# Shaping an antibody interface against a NifU family protein

The target was a NifU family protein from Erysipelotrichaceae.

Target sequence: MNEKKVEKVLDKIRPYIQRDGGDVTLDHLQDDIAYVRFHGACVGCMSLDATFYGGIRDLLLEELPQLRDVRIISDNMY

Starting antibody Fv: VH: EVQLEQSGAELMKPGASVKISCKATGYTSAASMIEWIKQRPGHSLEWIGEIILGLKAEYYNEKVKGKVTFTADASSNTAYMQLSSLTSEDSAVYYCARLIGSNEYWGQGTTLTVSS VL: DIELTQSPATLSVTPGDSVSLSCRASQSIDDDLHWYQQKSHESPRLLIKYATELASGIPSRFSGSGSGTDFTLSINSVETEDFGVYFCQQDGRPPHTFGGGTKLDIK

Folding the sequences together gives this model.
Amino acid sequence: MNEKKVEKVLDKIRPYIQRDGGDVTLDHLQDDIAYVRFHGACVGCMSLDATFYGGIRDLLLEELPQLRDVRIISDNMY
Amino acid sequence: EVQLEQSGAELMKPGASVKISCKATGYTSAASMIEWIKQRPGHSLEWIGEIILGLKAEYYNEKVKGKVTFTADASSNTAYMQLSSLTSEDSAVYYCARLIGSNEYWGQGTTLTVSS
Amino acid sequence: DIELTQSPATLSVTPGDSVSLSCRASQSIDDDLHWYQQKSHESPRLLIKYATELASGIPSRFSGSGSGTDFTLSINSVETEDFGVYFCQQDGRPPHTFGGGTKLDIK
Repeated sequence: MNEKKVEKVLDKIRPYIQRDGGDVTLDHLQDDIAYVRFHGACVGCMSLDATFYGGIRDLLLEELPQLRDVRIISDNMY
Repeated sequence: EVQLEQSGAELMKPGASVKISCKATGYTSAASMIEWIKQRPGHSLEWIGEIILGLKAEYYNEKVKGKVTFTADASSNTAYMQLSSLTSEDSAVYYCARLIGSNEYWGQGTTLTVSS
Repeated sequence: DIELTQSPATLSVTPGDSVSLSCRASQSIDDDLHWYQQKSHESPRLLIKYATELASGIPSRFSGSGSGTDFTLSINSVETEDFGVYFCQQDGRPPHTFGGGTKLDIK
């Protein structure tokens, strides 16, 4: 698995996050686990809760079957 | 194997509304991105927009603002597109598709004919 | 919106000829350019993804090149099943857009 393929899938969801003033980035890829970070003071303009993050995780795993897992890091999760 | 099955052809009068369905089978995840594409006879493909099933995430082409509404039923893995205030310009084949990631899938198309 | 301009609009060839189809983007889209084939009364079929990557099950006589704004689909030794319309499509920036198409006709 390479980071470019993960970034291509993230690019498809990034506009949804950016229209609400946030951003999403691939933090790193380790042992076929993608660590994805959400940014921005206004990320909460969408209902960014466990259900939303779980949906993003499921989308990435479906589109990138070589991934073992996706772990989401959010500045706003606390 | 993933398949996208669309509802059947529609014959409608101007001013009416219509709802086209796209049922995804063979998926293991409810969070799938479904795109909608319009093709008038003899014309190129026109992207209408997309919805991520299982999320409140929709994106519309600005050109279809007020014409098109996306909805979804995550429990049945079905996306819907509603067109309102139909005119002859809405006569086209409408496709649902999944065009993201490593795989590409298209529905069979739904022909909409709007005539008086 | 990113405009994709395809040329030529129609290309008439004999089976066995080699051809190149052009797609030009109004601004840089890196490699977020995909090529589709559509035959009469059928859904489009993906040929090339990300400018250069041959899609699964597509014959190796198809190839793609380019990056940024200028992209080319090449067919080496056209076969009779290759006749139809070819579209480029970008998904790097919404709204996603398609080119106007190039019709590949038998001469």

Nothing here was measured: every structure and every effect on binding is a computed prediction.

## Around target Pro15 and Tyr16

Trial 1 made the change light P94M in CDR-L3 (each chain is numbered sequentially). The predicted interface was better than that of the starting design. Light Pro94 had rested against target Pro15, and methionine kept that partner, while heavy Ser29 lost its packing against target Glu62. A longer, flexible nonpolar side chain may have fitted the proline ring better, although the contacts alone did not explain the gain. The change was carried forward.

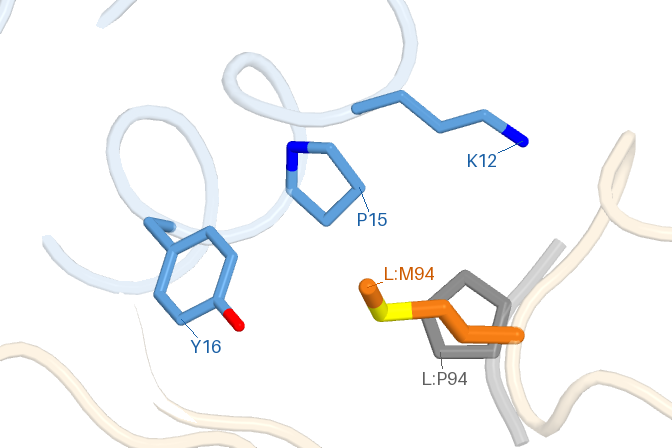
Light P94M near target Lys12, Pro15 and Tyr16, with the old side chain in gray, the new one in orange and target residues in blue. Only one of the repeated predictions is pictured each time, with dashes for its possible hydrogen bonds; some don't hold up in repeat predictions, and the text doesn't count them.

Trial 2, heavy Y59K in CDR-H2, was predicted to weaken binding relative to the best design so far. Heavy Tyr59 had lain against both target Pro15 and Tyr16. Lysine reached only Tyr16, and light Met94 also came away from target Pro15. The broad aromatic ring probably supported this shared patch in a way that a slender, charged chain could not.

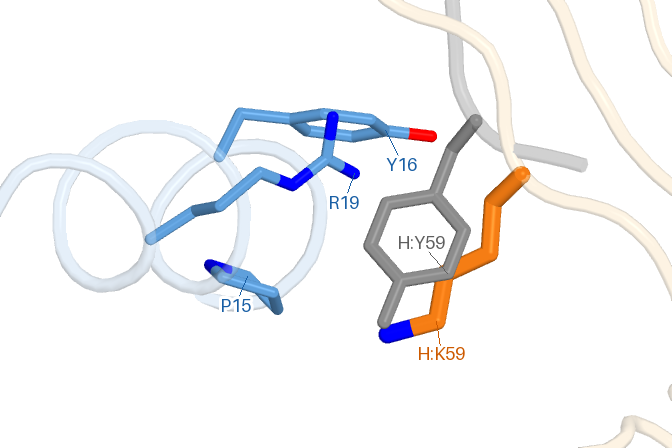
Heavy Y59K beside target Pro15, Tyr16 and Arg19.

## The CDR3 loops at target Lys12 and Glu63

Trial 3 combined heavy I100R and S102D in CDR-H3 with light D91I in CDR-L3. The modelled complex seemed far more loosely bound, and the antibody could not be placed reliably. Previously, heavy Ile100 had packed against target Lys12 and Glu63, heavy Ser102 had grazed target Glu63 and Pro65, and light Asp91 had held target Lys12 through a salt bridge and a backbone hydrogen bond. Removing that lysine's acidic partner while adding a positive charge nearby was plausibly costly, but the trial could not apportion blame.

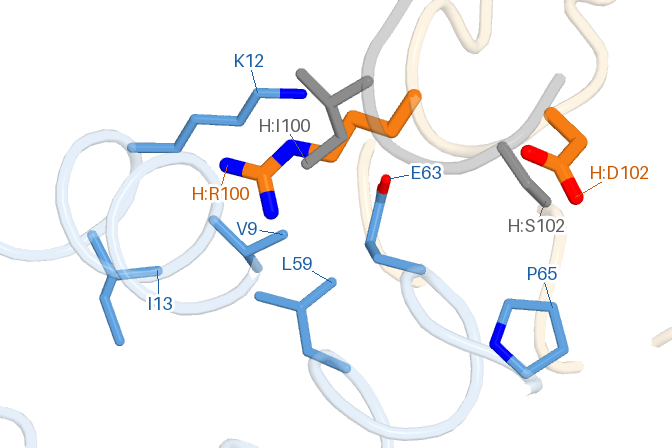
Heavy I100R and S102D with target Lys12, Leu59, Glu63 and Pro65.

Trial 4 took heavy I100R alone. Its computed interface was worse than that of the best design so far. Arginine still lay against target Lys12 but lost the contact with target Glu63, despite their opposite charges, and heavy Tyr59 lost target Pro15. A long cationic side chain probably sat poorly beside the lysine. An acid nearby does not guarantee a salt bridge.

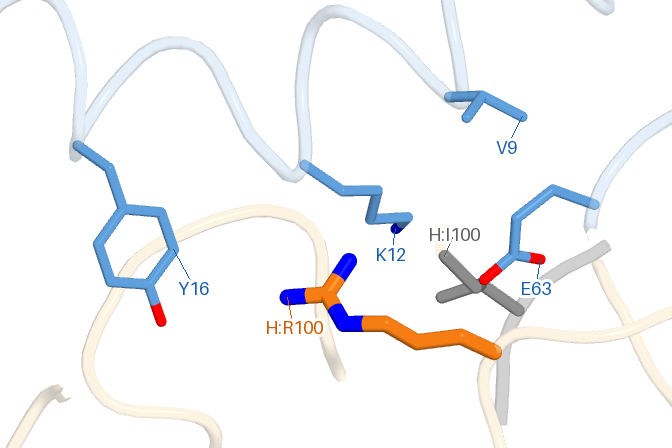
Heavy I100R among target Val9, Lys12, Tyr16 and Glu63.

## The heavy-chain loops across the target helices

Trial 5, heavy G54S in CDR-H2, had no appreciable effect on predicted binding. Glycine had made no lasting contact, whereas serine touched target Gly55 and hydrogen-bonded to its backbone. Meanwhile, heavy Tyr59 slipped off target Pro15. The gain and loss may have cancelled, or the new bond may simply have replaced one to water. Glycine was retained.

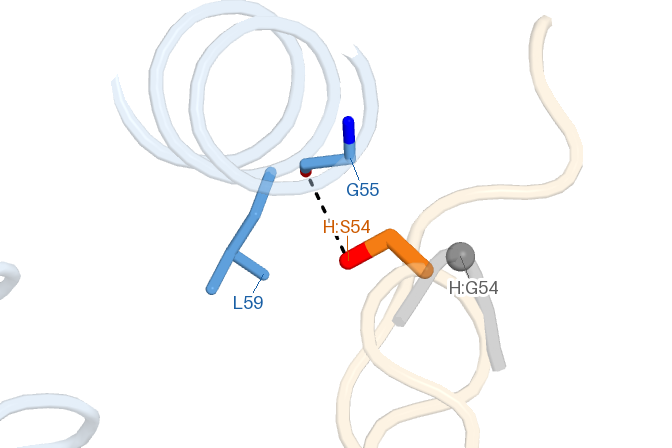
Heavy G54S next to target Gly55 and Leu59.

With heavy I100V in trial 6, the modelled complex seemed about as tightly bound as the best design so far. Valine, one carbon smaller, only brushed target Lys12 and Glu63, where isoleucine had packed against both. Taken with the arginine result, this suggested that the position tolerated a smaller nonpolar group more readily than a long, charged one. Isoleucine stayed.

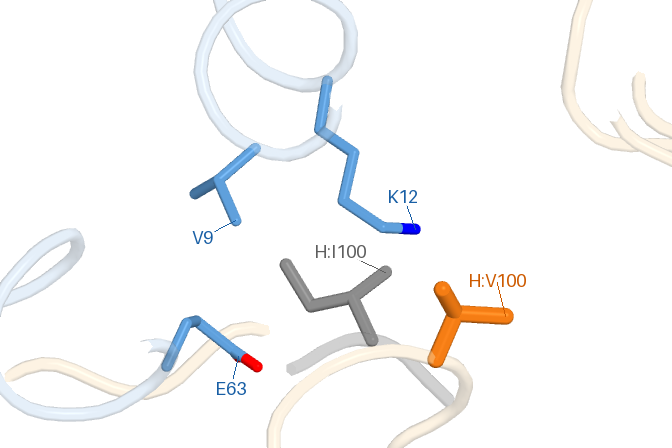
Heavy I100V with target Val9, Lys12 and Glu63.

Trial 7 introduced heavy E58T in CDR-H2, and the predicted interface was about equal to that of the best design so far. Both residues made a backbone hydrogen bond to target Arg19, and heavy Ser29 gained packing against target Glu62. A main-chain bond can survive a change of side chain, which probably explained the indifference. The change was not kept.

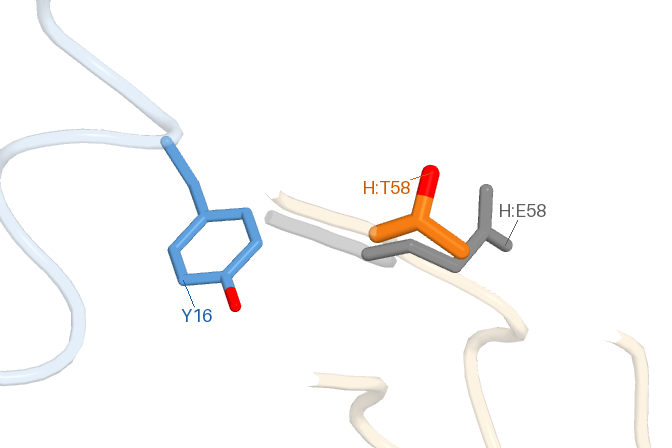
Heavy E58T shown with target Tyr16.

Trial 8, heavy Y59R, weakened computed binding. Arginine preserved both of the tyrosine's contacts, with target Pro15 and Tyr16, yet light Met94 again lost target Pro15. Both basic replacements thus disturbed the same neighbouring contact, suggesting that heavy Tyr59 helped to organize packing where the two antibody chains met the target.

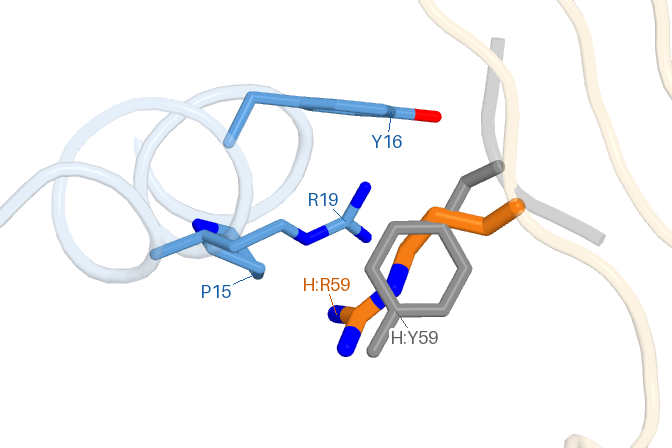
Heavy Y59R beside target Pro15, Tyr16 and Arg19.

With heavy A31S in CDR-H1, the complex in trial 9 was predicted to be about as tightly bound as before. Alanine had touched target Leu59. Serine kept that contact, added target Asp58 and hydrogen-bonded to the backbone of target Gly55. As at heavy position 54, the cost of taking a hydroxyl out of water may have offset its new bond. Alanine remained.

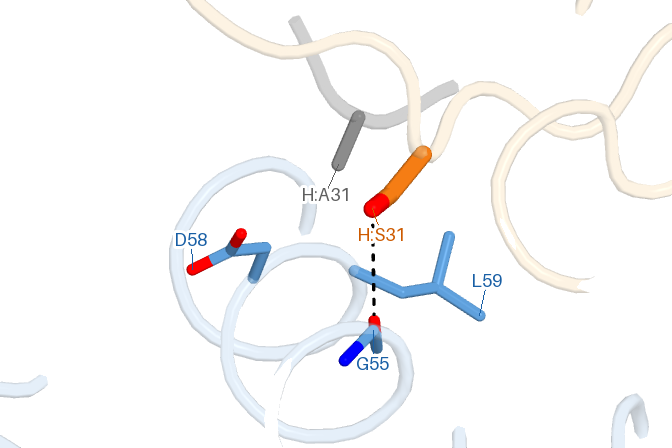
Heavy A31S near target Gly55, Asp58 and Leu59.

Trial 10 made heavy A57V in CDR-H2, giving a modelled interface worse than that of the best design so far. Valine lay against target Tyr16 just as alanine had, while heavy Tyr59 lost target Pro15. That loss had also accompanied the neutral heavy G54S, so it was not a sufficient explanation. The branched side chain may have crowded the residues surrounding target Tyr16.

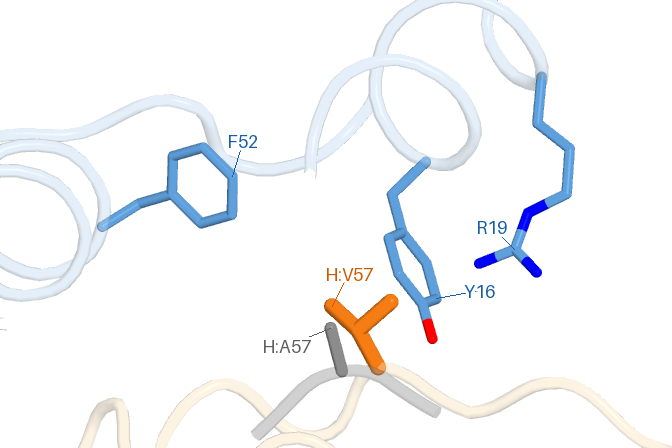
Heavy A57V among target Tyr16, Arg19 and Phe52.

Trial 11, heavy L55H in CDR-H2, was predicted to weaken binding. Leucine had nestled against target Phe52, Gly55 and Ile56, whereas histidine found no stable partner and the antibody shifted. Heavy Met33 picked up target Ile13, heavy Ile100 exchanged target Glu63 for Leu59, and heavy Tyr59 left target Pro15. A polar ring was probably a poor substitute for leucine on this hydrophobic stretch of helix.

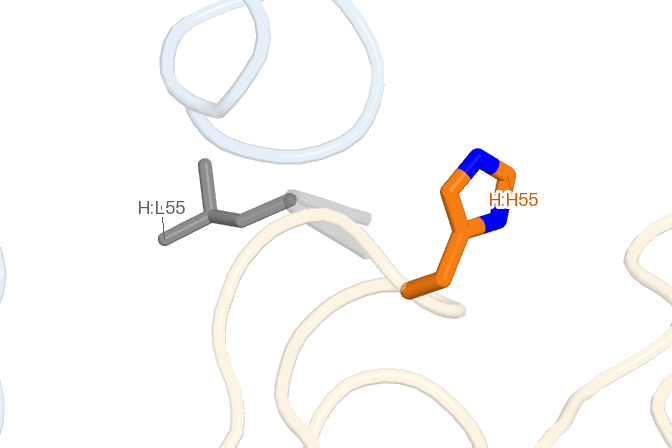
Heavy L55H, with the old binder laid onto the new pose and no target residue close enough to be drawn.

Trial 12 joined heavy S29H in CDR-H1 to heavy I52R and L55Q in CDR-H2. The computed complex seemed far more loosely bound, with no dependable binding arrangement. Heavy Ser29 had hydrogen-bonded to target Glu62, heavy Ile52 had packed against target Tyr16, and heavy Leu55 had covered the patch at target Phe52. Making two hydrophobic contact residues polar was a plausible cause, though no single change was isolated.

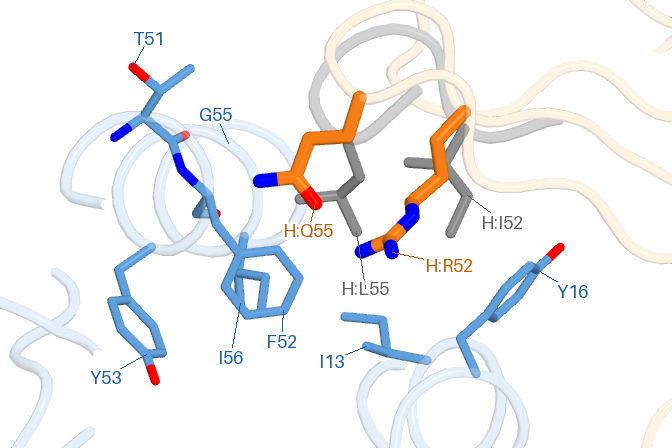
Heavy L55Q and I52R, laid onto the earlier design's pose, near target Ile13, Tyr16, Phe52 and Ile56.

## The light chain at target Lys8

Trial 13 combined heavy G101A in CDR-H3, light D31L in CDR-L1 and light Y50R in CDR-L2. The predicted interface was worse than that of the best design so far. Heavy Gly101 had made a backbone hydrogen bond to target Glu63, but alanine merely grazed target Val9. Light Leu31 gave up the aspartate's salt bridges to target Lys4 and Lys8, and light Arg50 put a positive charge near target Lys8, where tyrosine had packed. Heavy Tyr59 also lost target Pro15. Any of the three changes could have contributed.

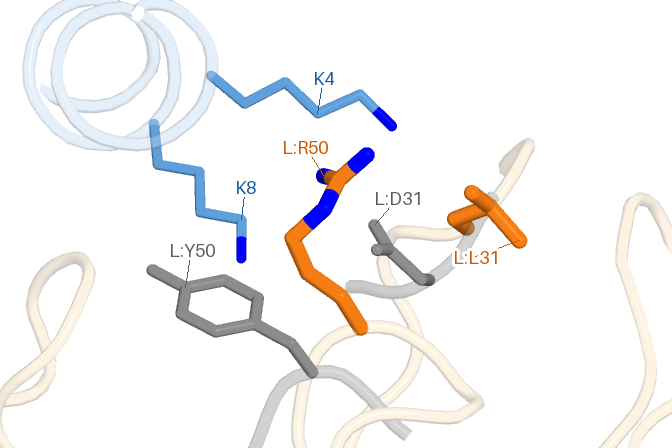
Light Y50R and D31L with target Lys4 and Lys8.

Trial 14, light D32Y in CDR-L1, improved predicted binding. Aspartate had formed a salt bridge with target Lys8. Tyrosine instead packed against target Lys8 and Asp11 and hydrogen-bonded to the latter, while heavy Tyr59 gained a contact with target Arg19. Exposed salt bridges compete with water, so a ring lying along the lysine, with an added polar bond, may have been worth more. The change was carried forward alongside light P94M.

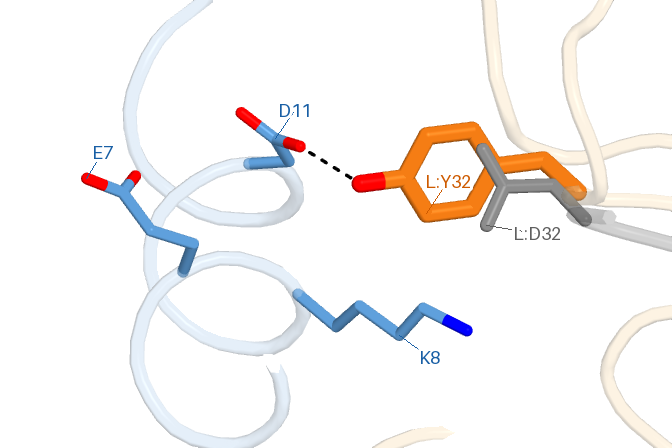
Light D32Y beside target Glu7, Lys8 and Asp11.

With light Y50H in trial 15, the modelled complex seemed about as tightly bound as the best design so far. Histidine kept the packing against target Lys8, suggesting that another ring could serve here. Elsewhere, heavy Arg98 lost its salt bridge to target Glu63, and target Lys12 lost both its packing with heavy Ile100 and its salt bridge with light Asp91. The contacts did not explain why these losses cost so little. Tyrosine was kept.

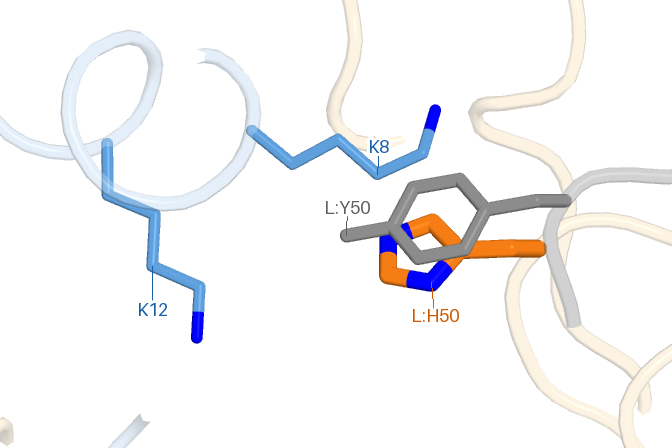
Light Y50H near target Lys8 and Lys12.

## CDR-H2 and CDR-L3 around target Phe52 and Tyr16

Trial 16 brought together heavy G54I and K56R with light G92R. The computed interface was better than that of the best design so far. None of the old residues had made a lasting contact. Heavy Ile54 now covered target Phe52, Gly55 and Ile56, heavy Arg56 reached target Met46 in a loop, and light Arg92 remained without a steady partner.

Heavy Leu55 moved from target Gly55 and Ile56 to Ile13 and Tyr16, light Met94 gained target Tyr16, and heavy Glu58 lost its backbone bond to target Arg19. Fuller coverage of the hydrophobic surface probably helped, but the credit belonged to the set. All three changes were carried forward.

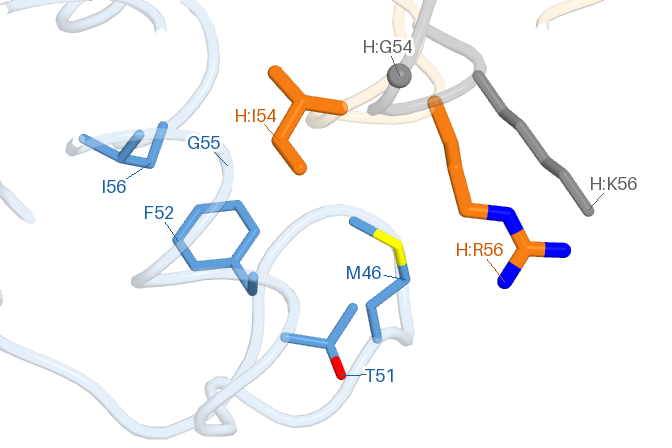
Heavy G54I and K56R near target Met46, Phe52, Gly55 and Ile56, with the old binder laid onto the new pose.

Trial 17, heavy E50M and Y59W with light M94W, was predicted to weaken binding greatly. Heavy Glu50 had packed against target Tyr16 and hydrogen-bonded to it, whereas methionine only skimmed target Lys12. Heavy Trp59 lay against target Arg19 instead of Tyr16, although light Trp94 kept target Pro15 and Tyr16.

Heavy Ile52 also lost target Tyr16, and heavy Ile54 lost target Phe52 and Gly55. New packing by heavy Ala31 on target Asp58 and Leu59, and by heavy Arg98 on target Glu62, did not compensate. Together, the changes appeared to dismantle the cluster around target Tyr16, and they were discarded.

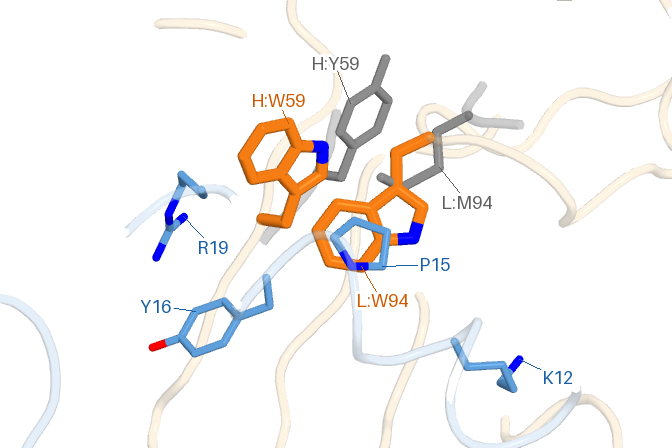
Light M94W and heavy Y59W among target Lys12, Pro15, Tyr16 and Arg19.

## The interface as a whole

The best design overall came from trial 16 and carried heavy G54I and K56R with light D32Y, G92R and P94M. It was predicted to bind far better than the starting design, with moderate confidence in the modelled interface.

Final design: VH: EVQLEQSGAELMKPGASVKISCKATGYTSAASMIEWIKQRPGHSLEWIGEIILILRAEYYNEKVKGKVTFTADASSNTAYMQLSSLTSEDSAVYYCARLIGSNEYWGQGTTLTVSS VL: DIELTQSPATLSVTPGDSVSLSCRASQSIDDYLHWYQQKSHESPRLLIKYATELASGIPSRFSGSGSGTDFTLSINSVETEDFGVYFCQQDRRMPHTFGGGTKLDIK

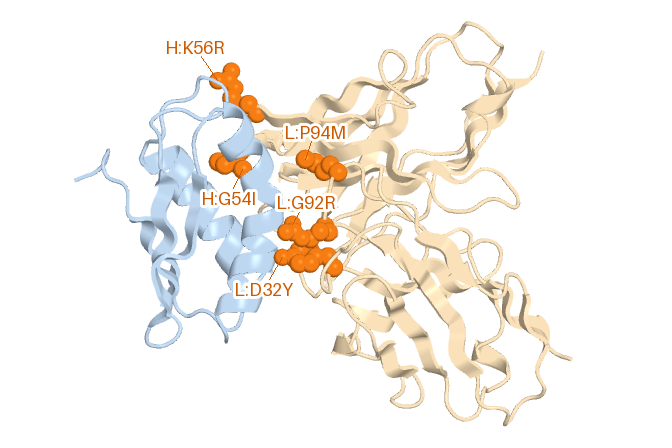
The whole final complex, with the target in pale blue, the binder in pale orange and side chains that differ from the start as orange spheres.

The predictions favored enclosing target Tyr16 with a hydrogen-bonding heavy Glu50, nonpolar heavy Ile52, small heavy Ala57 and aromatic heavy Tyr59, with flexible light Met94 also covering target Pro15. Around target Phe52, they favored aliphatic side chains at heavy 54 and 55, although Ile54 was tested only together with heavy Arg56 and light Arg92.

On the charged surface, the favored design set light Tyr32 and Tyr50 against target Lys8, paired light Asp31 and Asp91 with target Lys8 and Lys12 respectively, and met target Glu62 and Glu63 with heavy Arg98. It also kept a nonpolar residue at heavy 100 and glycine at heavy 101.

The predictions argued against basic side chains at heavy 59 or 100, a polar one at heavy 55, extra bulk at heavy 57, and replacing several established contact residues at once. Serines that bonded to the target backbone brought no predicted gain, whereas the favored designs offered larger nonpolar or aromatic surfaces while keeping target Tyr16 surrounded.